Researcher: The target is FliE, a flagellar hook-basal body protein from Enterobacterales: MEKGANNLSFSQVLNGAIKSVDQLQHVASEKQTAMDMGISDDLTGTMLASQKASVAFSAMVQVRNKLTSALDDVMNTAL

The starting design is an antibody Fv: VH: QVQLQQSGAELMKPGASVKISCKATGYTFDFLFMEWVKQRPGHGLEWIGEIVIINGLAHYNEKFKGKATFTADKSSNTAYMQLSSLTSEDSAVYYCARGPTLDFRGQYYWGQGTSVTVSS VL: DIKMTQSPSSMYASLGERVTITCKASQDIDKFLNWFQQKPGKSPKTLIYRANRLADGVPSRFSGSGSGQDYSLTISSLEYEDMGIYYCLQQNQAPSTFGSGTKLEIK

The two are predicted to dock like this:
């Protein structure tokens, strides 16, 4: 349980980032579809949503990298 | 230890589709990024993209958008890559790989590769 | 995209020599750099991860160094089994990108 709890804490942070990216990608997709259908003409808002999703994906990769790097540093440091 | 087991070699006709599997074993995992890599003779290694196994969130190299589609089955720890509208340019060895994870300190692991041959 | 410039593209070295292979990234990759060895007909094998961490089962004659944009793989004393093609890979930013490879041959 304690090992699982520690892994779950790091996994919870990463899962939060994954969920945030998923939500932003859905918003961007919905805005793009509305423009493709002719229901919306909000080019600036659609481009912004797409850029937010892209930036969020990059941030998610950074979170993964930083978490794994931090764990690796701890495991290689005498405690 | 982590093992990535890929499906067997495929001989395909132009215009067909193929689906390659990659099963991860050797630990219990959540939040796994599974990556896909293409290798042709004389062209080195090309990163195709990655998928988060738990929810299917995927990111593709722009070069492979429309060619590759990733899916995953969390219950079996298996990732899939489908290649569509095959041409001779798609003849290659395809690897799945697993990059940094919280369980394995960022060490990168490779599947054994799946050869796809598109005869024309 | 981050471009990885790997050098040399090929080299010959004698048994027991110290061998150094380099990769330069087009921007800072914060040590998110891996080194792989690939032998003919085999999948790549991880040698080094996070720029300087030795992968499990890899002989200690392999080492990695570098930071920022400049990274190196060193083989302290070349052995016959070290022949193959060596690749670097950055994973700081998607798309992940490989160096073009270094073919290492023994005279």
């Amino acid at each position: 349980m304690e090992k699982g709890a520690n892994n779950l804490s790091f996994s919870q942070v990463l899962n939060g980032a994954i969920k945030s990216v998923d939500q932003l990608q859905h918003v961007a997709s919905e805005k793009q579809t509305a423009m493709d259908m002719g229901i919306s003409d909000d080019l600036t808002g659609t481009m912004l949503a797409s850029q937010k999703a892209s930036v969020a994906f990059s941030a998610m990769v950074q979170v993964r990298n930083k978490l794994t790097s931090a764990l690796d540093d701890v495991m290689n440091t005498a405690l | 230890q982590v093992q990535l087991q890929q499906s067997g070699a495929e001989l395909m006709k132009p215009g067909a589709s193929v689906k390659i599997s990659c099963k991860a074993t050797g630990y219990t995992f959540d939040f796994l990024f599974m990556e896909w890599v293409k290798q042709r003779p004389g062209h080195g290694l090309e990163w195709i993209g990655e998928i988060v196994i738990i929810n299917g969130l995927a990111h593709y190299n722009e070069k492979f958008k429309g060619k590759a589609t990733f899916t995953a089955d969390k219950s079996s720890n298996t990732a899939y890559m489908q290649l569509s509208s095959l041409t001779s340019e798609d003849s290659a060895v395809y690897y799945c790989a697993r990059g940094p994870t919280l369980d394995f300190r960022g060490q990168y692991y490779w599947g054994q590769g799946t050869s796809v041959t598109v005869s024309s | 995209d981050i471009k990885m410039t790997q050098s040399p593209s090929s080299m010959y070295a004698s048994l027991g020599e110290r061998v150094t292979i380099t990769c330069k990234a087009s921007q800072d990759i914060d040590k998110f750099l891996n080194w792989f060895q690939q032998k003919p007909g085999k999948s790549p094998k991880t040698l080094i991860y996070r720029a300087n961490r030795l992968a499990d089962g890899v002989p200690s004659r392999f080492s990695g160094s570098g930071s920022g944009q400049d990274y190196s793989l060193t083989i302290s004393s070349l052995e016959y089994e070290d022949m193959g093609i060596y690749y670097c890979l950055q994973q700081n930013q998607a798309p992940s990108t490989f160096g073009s490879g270094t073919k290492l041959e023994i005279k």

How does it sit?

Modeller: It lies against FliE's helices. Structures and binding outcomes here are all computed estimates, and none has been measured. Numbering is sequential along each chain.

The heavy chain covers largely nonpolar ground, including target Phe10, Ile18, Val21, Phe57, Met60 and Leu67, while heavy Glu50 pairs with target Arg64. The light chain meets a polar stretch from target Gln62 to Asp73 through hydrogen bonds and salt bridges. Each step is compared with the baseline, the best design so far.

Researcher: What comes of heavy Phe31Val, Phe33Leu and Leu102Ile?

Modeller: A predicted loss. Originally, heavy Phe31 rests on target Ser11 and Asn15, heavy Phe33 on target Met60 and Arg64, and heavy Leu102 on target Phe10, Ser11 and Leu67. The variant has no reliable placement. Smaller or reshaped side chains may leave gaps, but no single replacement can be blamed.

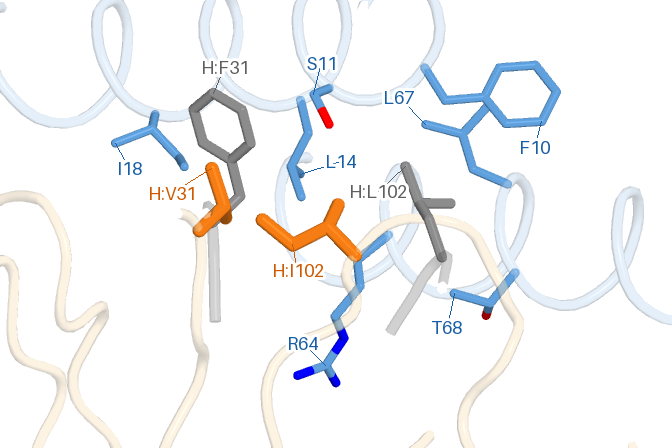
Heavy Leu102Ile and Phe31Val overlaid on the earlier pose near target Phe10, Ser11 and Leu67, with old side chains gray, new ones orange and target residues blue. In every panel, a dashed line is a polar contact in that particular model; the description keeps to bonds found in a majority of the models.

Researcher: And heavy Thr101Pro with light Arg50Lys and Arg53Leu?

Modeller: That underperforms in silico. Heavy Thr101 only grazes target Thr68, but light Arg50 hydrogen-bonds to target Ser69, and light Arg53 forms salt bridges with target Asp72 and Asp73. The new pose is uncertain; lost polar contacts or a proline-stiffened loop could be responsible.

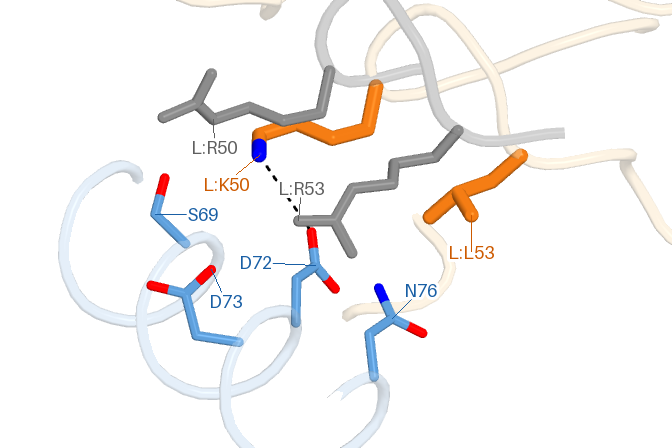
Light Arg53Leu and Arg50Lys with target Ser69, Asp72 and Asp73.

Researcher: What about heavy His59Asp and Leu102Arg with light Tyr49Asn?

Modeller: It is expected to be a weaker binder, with no dependable pose. Charges arrive where heavy His59 and Leu102 meet target Phe57 and Phe10, plausibly a poor match. Light Tyr49, a framework residue that hydrogen-bonds to target Asp72, is also shortened.

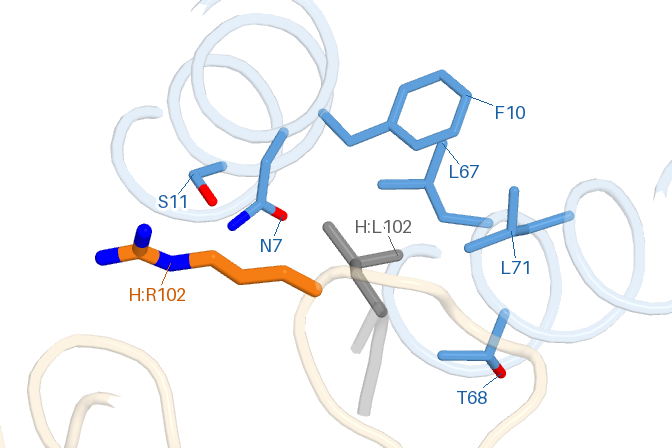
Heavy Leu102Arg overlaid on the earlier pose near target Phe10 and Leu67.

Researcher: How do heavy Thr101Ser and Arg105Leu fare with light Tyr49Val?

Modeller: They bring a predicted loss. Heavy Arg105 lies against target Asp72 and Met75. Replacing it and light Tyr49 removes polar partners for that aspartate, which may matter, though the variant's placement is unresolved. The starting design remains the baseline.

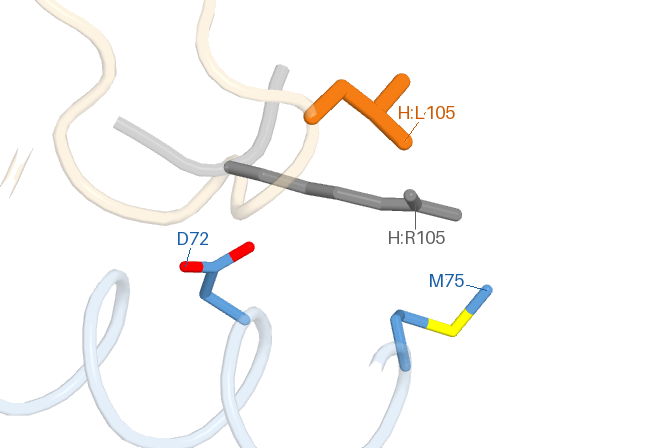
Heavy Arg105Leu overlaid on the earlier pose beside target Asp72 and Met75.

Researcher: What does heavy Phe31Tyr do?

Modeller: It outperforms in silico and becomes the baseline. This CDR-H1 ring keeps target Ser11 but loses its packing on Asn15. A hydroxyl may suit those polar surroundings, though no new contact explains the gain.

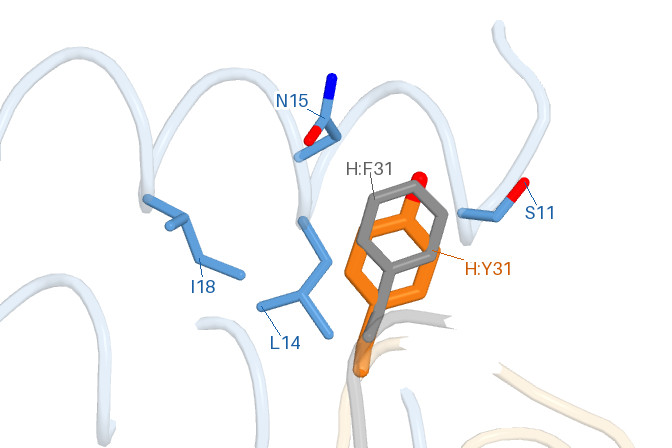
Heavy Phe31Tyr with target Ser11, Leu14, Asn15 and Ile18.

Researcher: And heavy His59Gln?

Modeller: A predicted loss. Glutamine keeps the CDR-H2 contact with target Phe57 and adds a hydrogen bond to Ser58. Other contacts form too, but heavy Val52, Leu57 and Leu102 lose target Ile18, Met60 and Ser11, respectively. That lost packing may outweigh the additions.

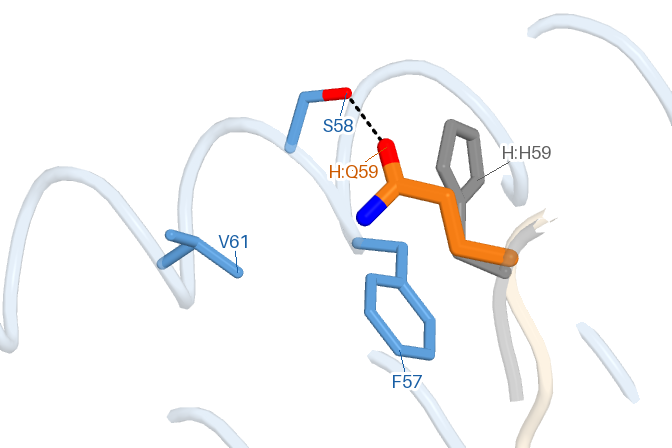
Heavy His59Gln with target Phe57, Ser58 and Val61.

Researcher: What happens with heavy Phe104Trp?

Modeller: The variant is expected to be a weaker binder. In the baseline, this CDR-H3 phenylalanine sits against target Leu71 and Met75. Tryptophan meets Thr68 instead, suggesting that the larger ring fits differently.

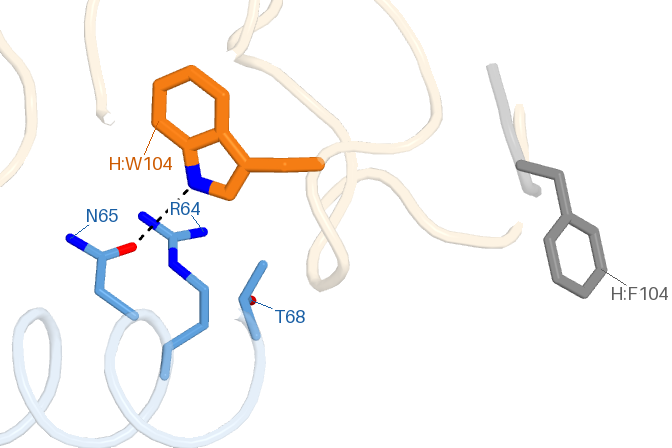
Heavy Phe104Trp near target Arg64, Asn65 and Thr68, with the old binder overlaid on the new pose.

Researcher: And heavy Tyr31Arg, Pro100Asp and Phe104Lys together?

Modeller: They underperform in silico. The old residues touch target Ser11, Thr68, and Leu71 with Met75, respectively. All become charged, and the loop loses a proline's rigidity. With no trustworthy pose, the cause stays open.

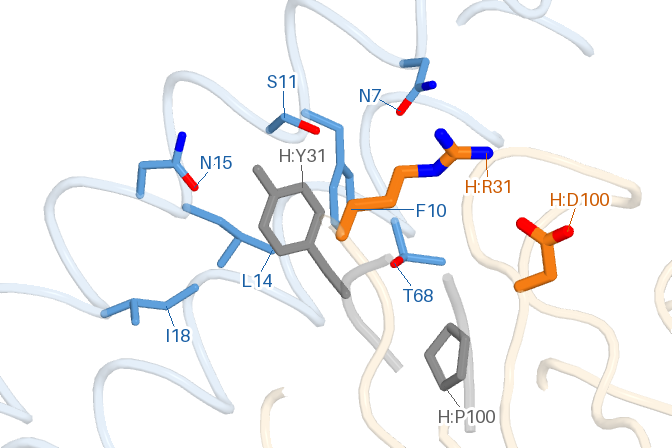
Heavy Tyr31Arg and Pro100Asp with target Ser11, Asn15 and Thr68.

Researcher: How does light Arg50Thr compare?

Modeller: It gives a predicted loss. Threonine is probably too short to keep the hydrogen bond from CDR-L2 to target Ser69, although the complex is too uncertain to confirm that.

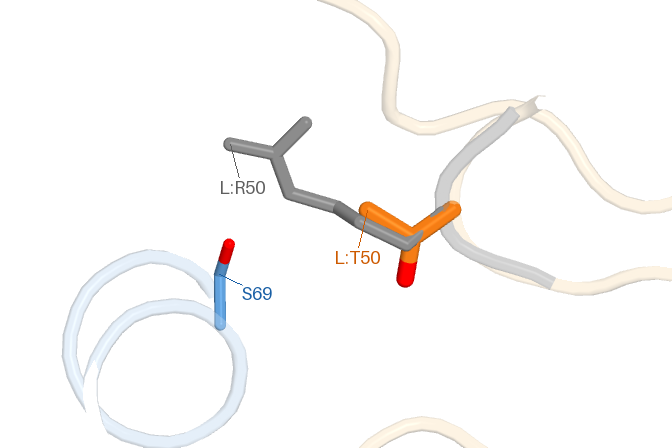
Light Arg50Thr beside target Ser69.

Researcher: What of heavy Leu57Lys and Thr101Ser with light Asp30Tyr?

Modeller: That is expected to be a much weaker binder, without a settled pose. Heavy Leu57 nestles among target Val21, Gln25, Phe57 and Met60, a largely greasy patch where burying lysine would be costly. Light Asp30 also gives up its salt bridge to target Lys66. Either could contribute.

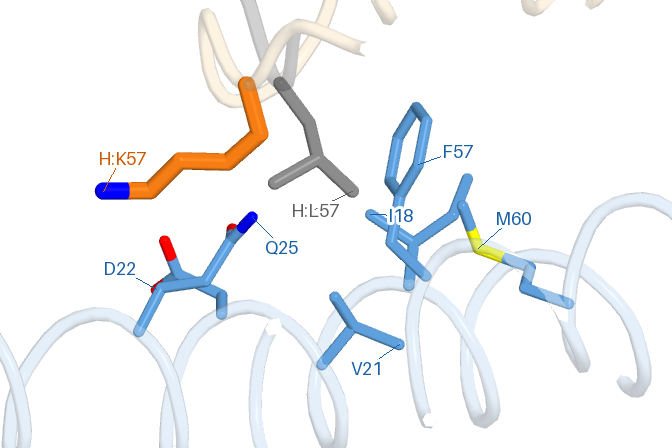
Heavy Leu57Lys with target Val21, Gln25, Phe57 and Met60.

Researcher: And light Tyr49Trp?

Modeller: It underperforms in silico. In this baseline the tyrosine only brushes target Asp72. Tryptophan makes no lasting contact, and heavy Leu102 loses target Ser11, so the extra bulk may disturb the fit indirectly.

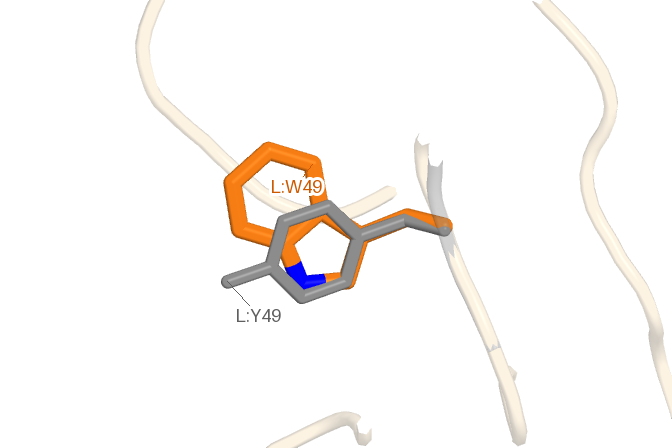
Light Tyr49Trp, with the old binder overlaid on the new pose and no target residue close enough to draw.

Researcher: What does heavy Phe104Arg change?

Modeller: The prediction is essentially level, so the baseline stays. Packing on target Leu71 and Met75 disappears, while heavy Pro100 picks up target Arg64. The ring's contacts appear dispensable.

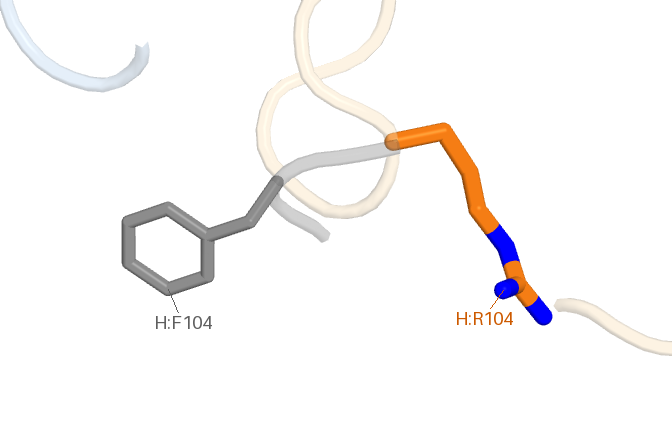
Heavy Phe104Arg, with the old binder overlaid on the new pose and no target residue within drawing range.

Researcher: And light Arg53Thr?

Modeller: A predicted loss follows. Arginine pairs with target Asp72 and Asp73 and leans on Asn76, whereas threonine holds no consistent contact. A short, neutral side chain seemingly leaves that acidic patch poorly covered.

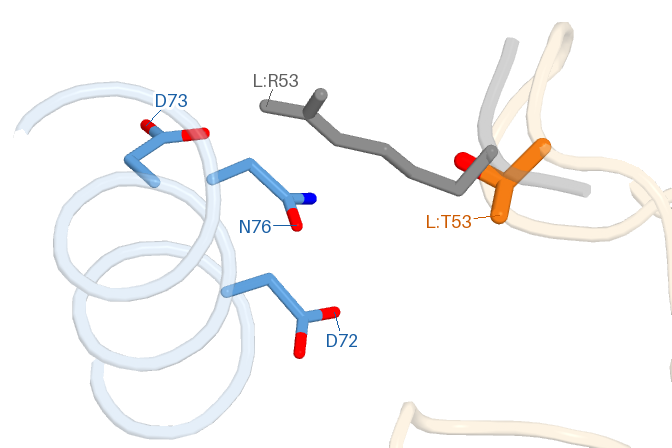
Light Arg53Thr with target Asp72, Asp73 and Asn76.

Researcher: How about heavy Leu57Ile and His59Gln with light Gln91Leu?

Modeller: This is expected to be a stronger binder, and all are carried forward. Heavy Ile57 keeps leucine's partners and adds target Ile18 and Asp22. Heavy Gln59 again hydrogen-bonds to target Ser58. Light Leu91 retains the backbone hydrogen bond to target Asn65, while heavy Leu102 loses target Ser11.

Since the glutamine alone gives a predicted loss, its companions seem to matter. Isoleucine's broader packing is a plausible reason, but it is never isolated.

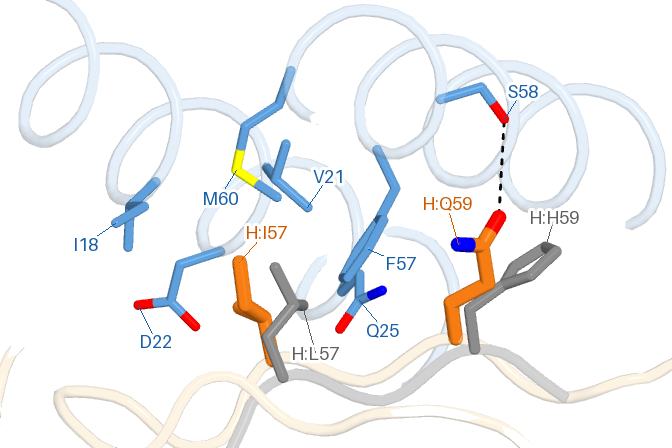
Heavy Leu57Ile and His59Gln with target Ile18, Val21, Phe57, Ser58 and Met60.

Researcher: What comes of heavy Phe104Asp?

Modeller: A predicted gain, making it the baseline. By now the phenylalanine has no steady contact, and neither does aspartate. However, heavy Leu102 regains target Ser11, heavy Arg105 forms a salt bridge with target Asp72, and light Arg53 packs against that same aspartate. A small, polar residue may let the loop settle better.

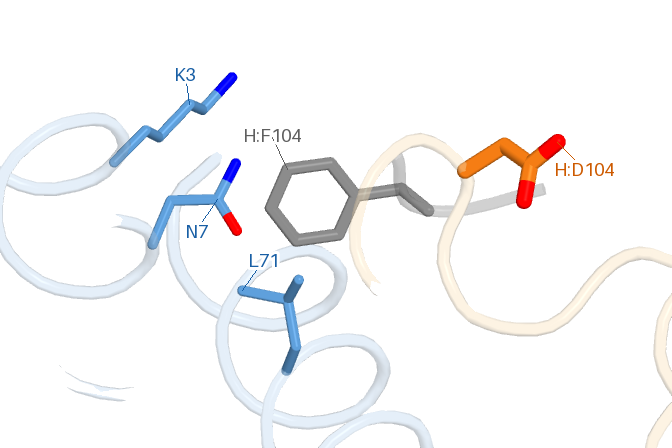
Heavy Phe104Asp with target Lys3, Asn7 and Leu71.

Researcher: And light Arg53Leu on its own?

Modeller: There is no appreciable predicted change, and the arginine stays. Leucine merely skims target Asp72, losing the salt bridges, and heavy Leu102 and Arg105 lose target Ser11 and Met75. But light Arg50 now pairs with target Asp72, perhaps compensating. Charge at light position 53 is therefore not always needed, though the threonine result comes from a different baseline.

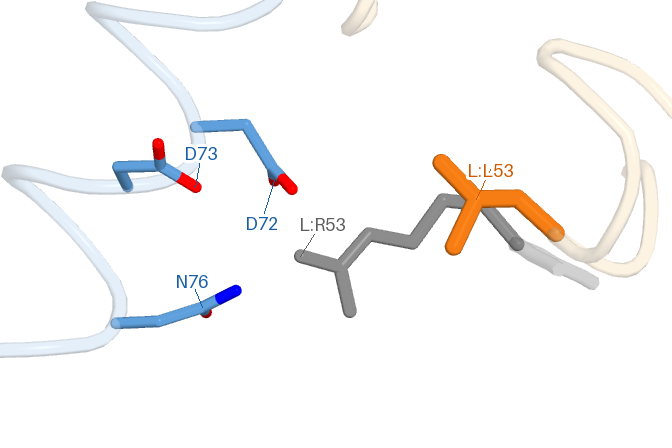
Light Arg53Leu with target Asp72, Asp73 and Asn76.

Researcher: What about heavy Phe33Tyr, Gly99Phe and Leu102Ile?

Modeller: A large predicted loss, with no credible pose. Heavy Phe33 rests on target Met60 and Arg64, and heavy Gly99 just reaches that arginine, so added bulk could crowd the site. Isoleucine might also upset heavy Leu102's fit against target Phe10, Ser11, Leu14, Leu67 and Thr68.

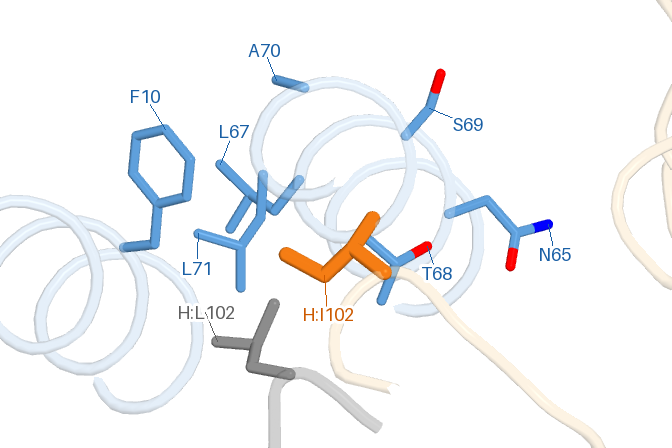
Heavy Leu102Ile overlaid on the earlier pose near target Phe10, Leu67 and Thr68.

Researcher: And heavy Phe33Tyr alone?

Modeller: It underperforms badly in silico, again without a clear placement. The hydroxyl may lack room or a partner beside target Met60 and Arg64. This replacement could suffice to explain the previous step, though that doesn't clear its companions.

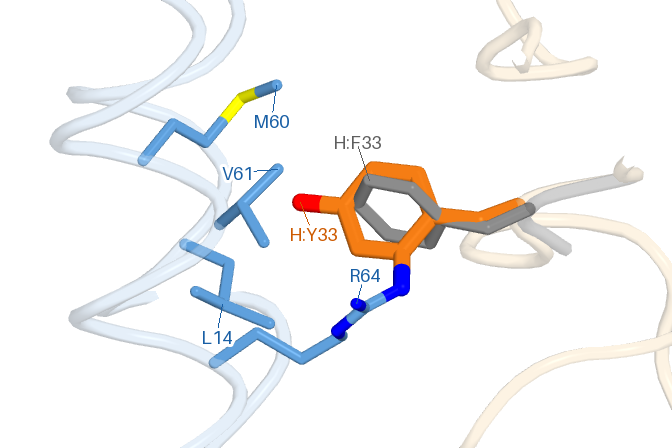
Heavy Phe33Tyr with target Leu14, Met60, Val61 and Arg64.

Researcher: Which design comes out best?

Modeller: The one carrying heavy Phe31Tyr, Leu57Ile, His59Gln and Phe104Asp with light Gln91Leu: VH: QVQLQQSGAELMKPGASVKISCKATGYTFDYLFMEWVKQRPGHGLEWIGEIVIINGIAQYNEKFKGKATFTADKSSNTAYMQLSSLTSEDSAVYYCARGPTLDDRGQYYWGQGTSVTVSS VL: DIKMTQSPSSMYASLGERVTITCKASQDIDKFLNWFQQKPGKSPKTLIYRANRLADGVPSRFSGSGSGQDYSLTISSLEYEDMGIYYCLQLNQAPSTFGSGTKLEIK

It is expected to be a much stronger binder than the start, although its modelled interface is only moderately certain.

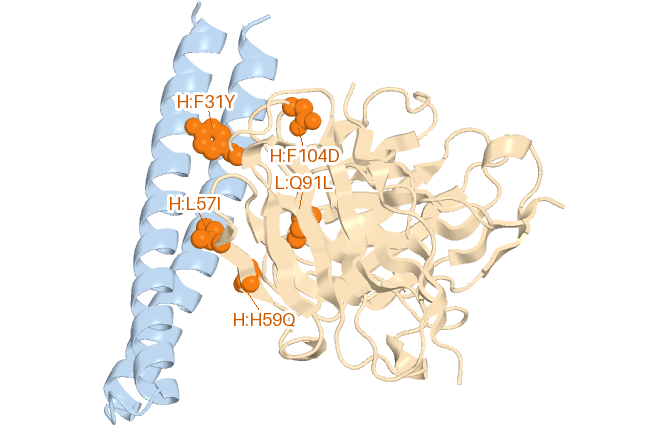
The final complex, with the target pale blue, the binder pale orange and side chains that differ from the start as orange spheres.

Researcher: So what does FliE want from a binder?

Modeller: The predictions favor closely fitted nonpolar side chains on the heavy chain: Phe33 against target Met60 and Arg64, Ile57 among target Ile18, Val21, Phe57 and Met60, and Leu102 against target Phe10, Leu14 and Leu67. Tyrosine suits heavy position 31, where it ends up spanning target Ser11, Leu14, Asn15 and Ile18. Heavy position 104 does well with a small, polar aspartate, even without direct contact.

The polar stretch appears to favor complementary partners: light Asp30 for target Lys66, light Arg50 for target Ser69, and heavy Arg105 and light Arg53 around target Asp72, with some leeway at light 53.

The predictions argue against tyrosine at heavy 33, tryptophan at heavy 104 or light 49, and threonine at light 50 or 53. Charges at heavy 57 or 102 also look unfavorable, though that evidence comes only from combined replacements.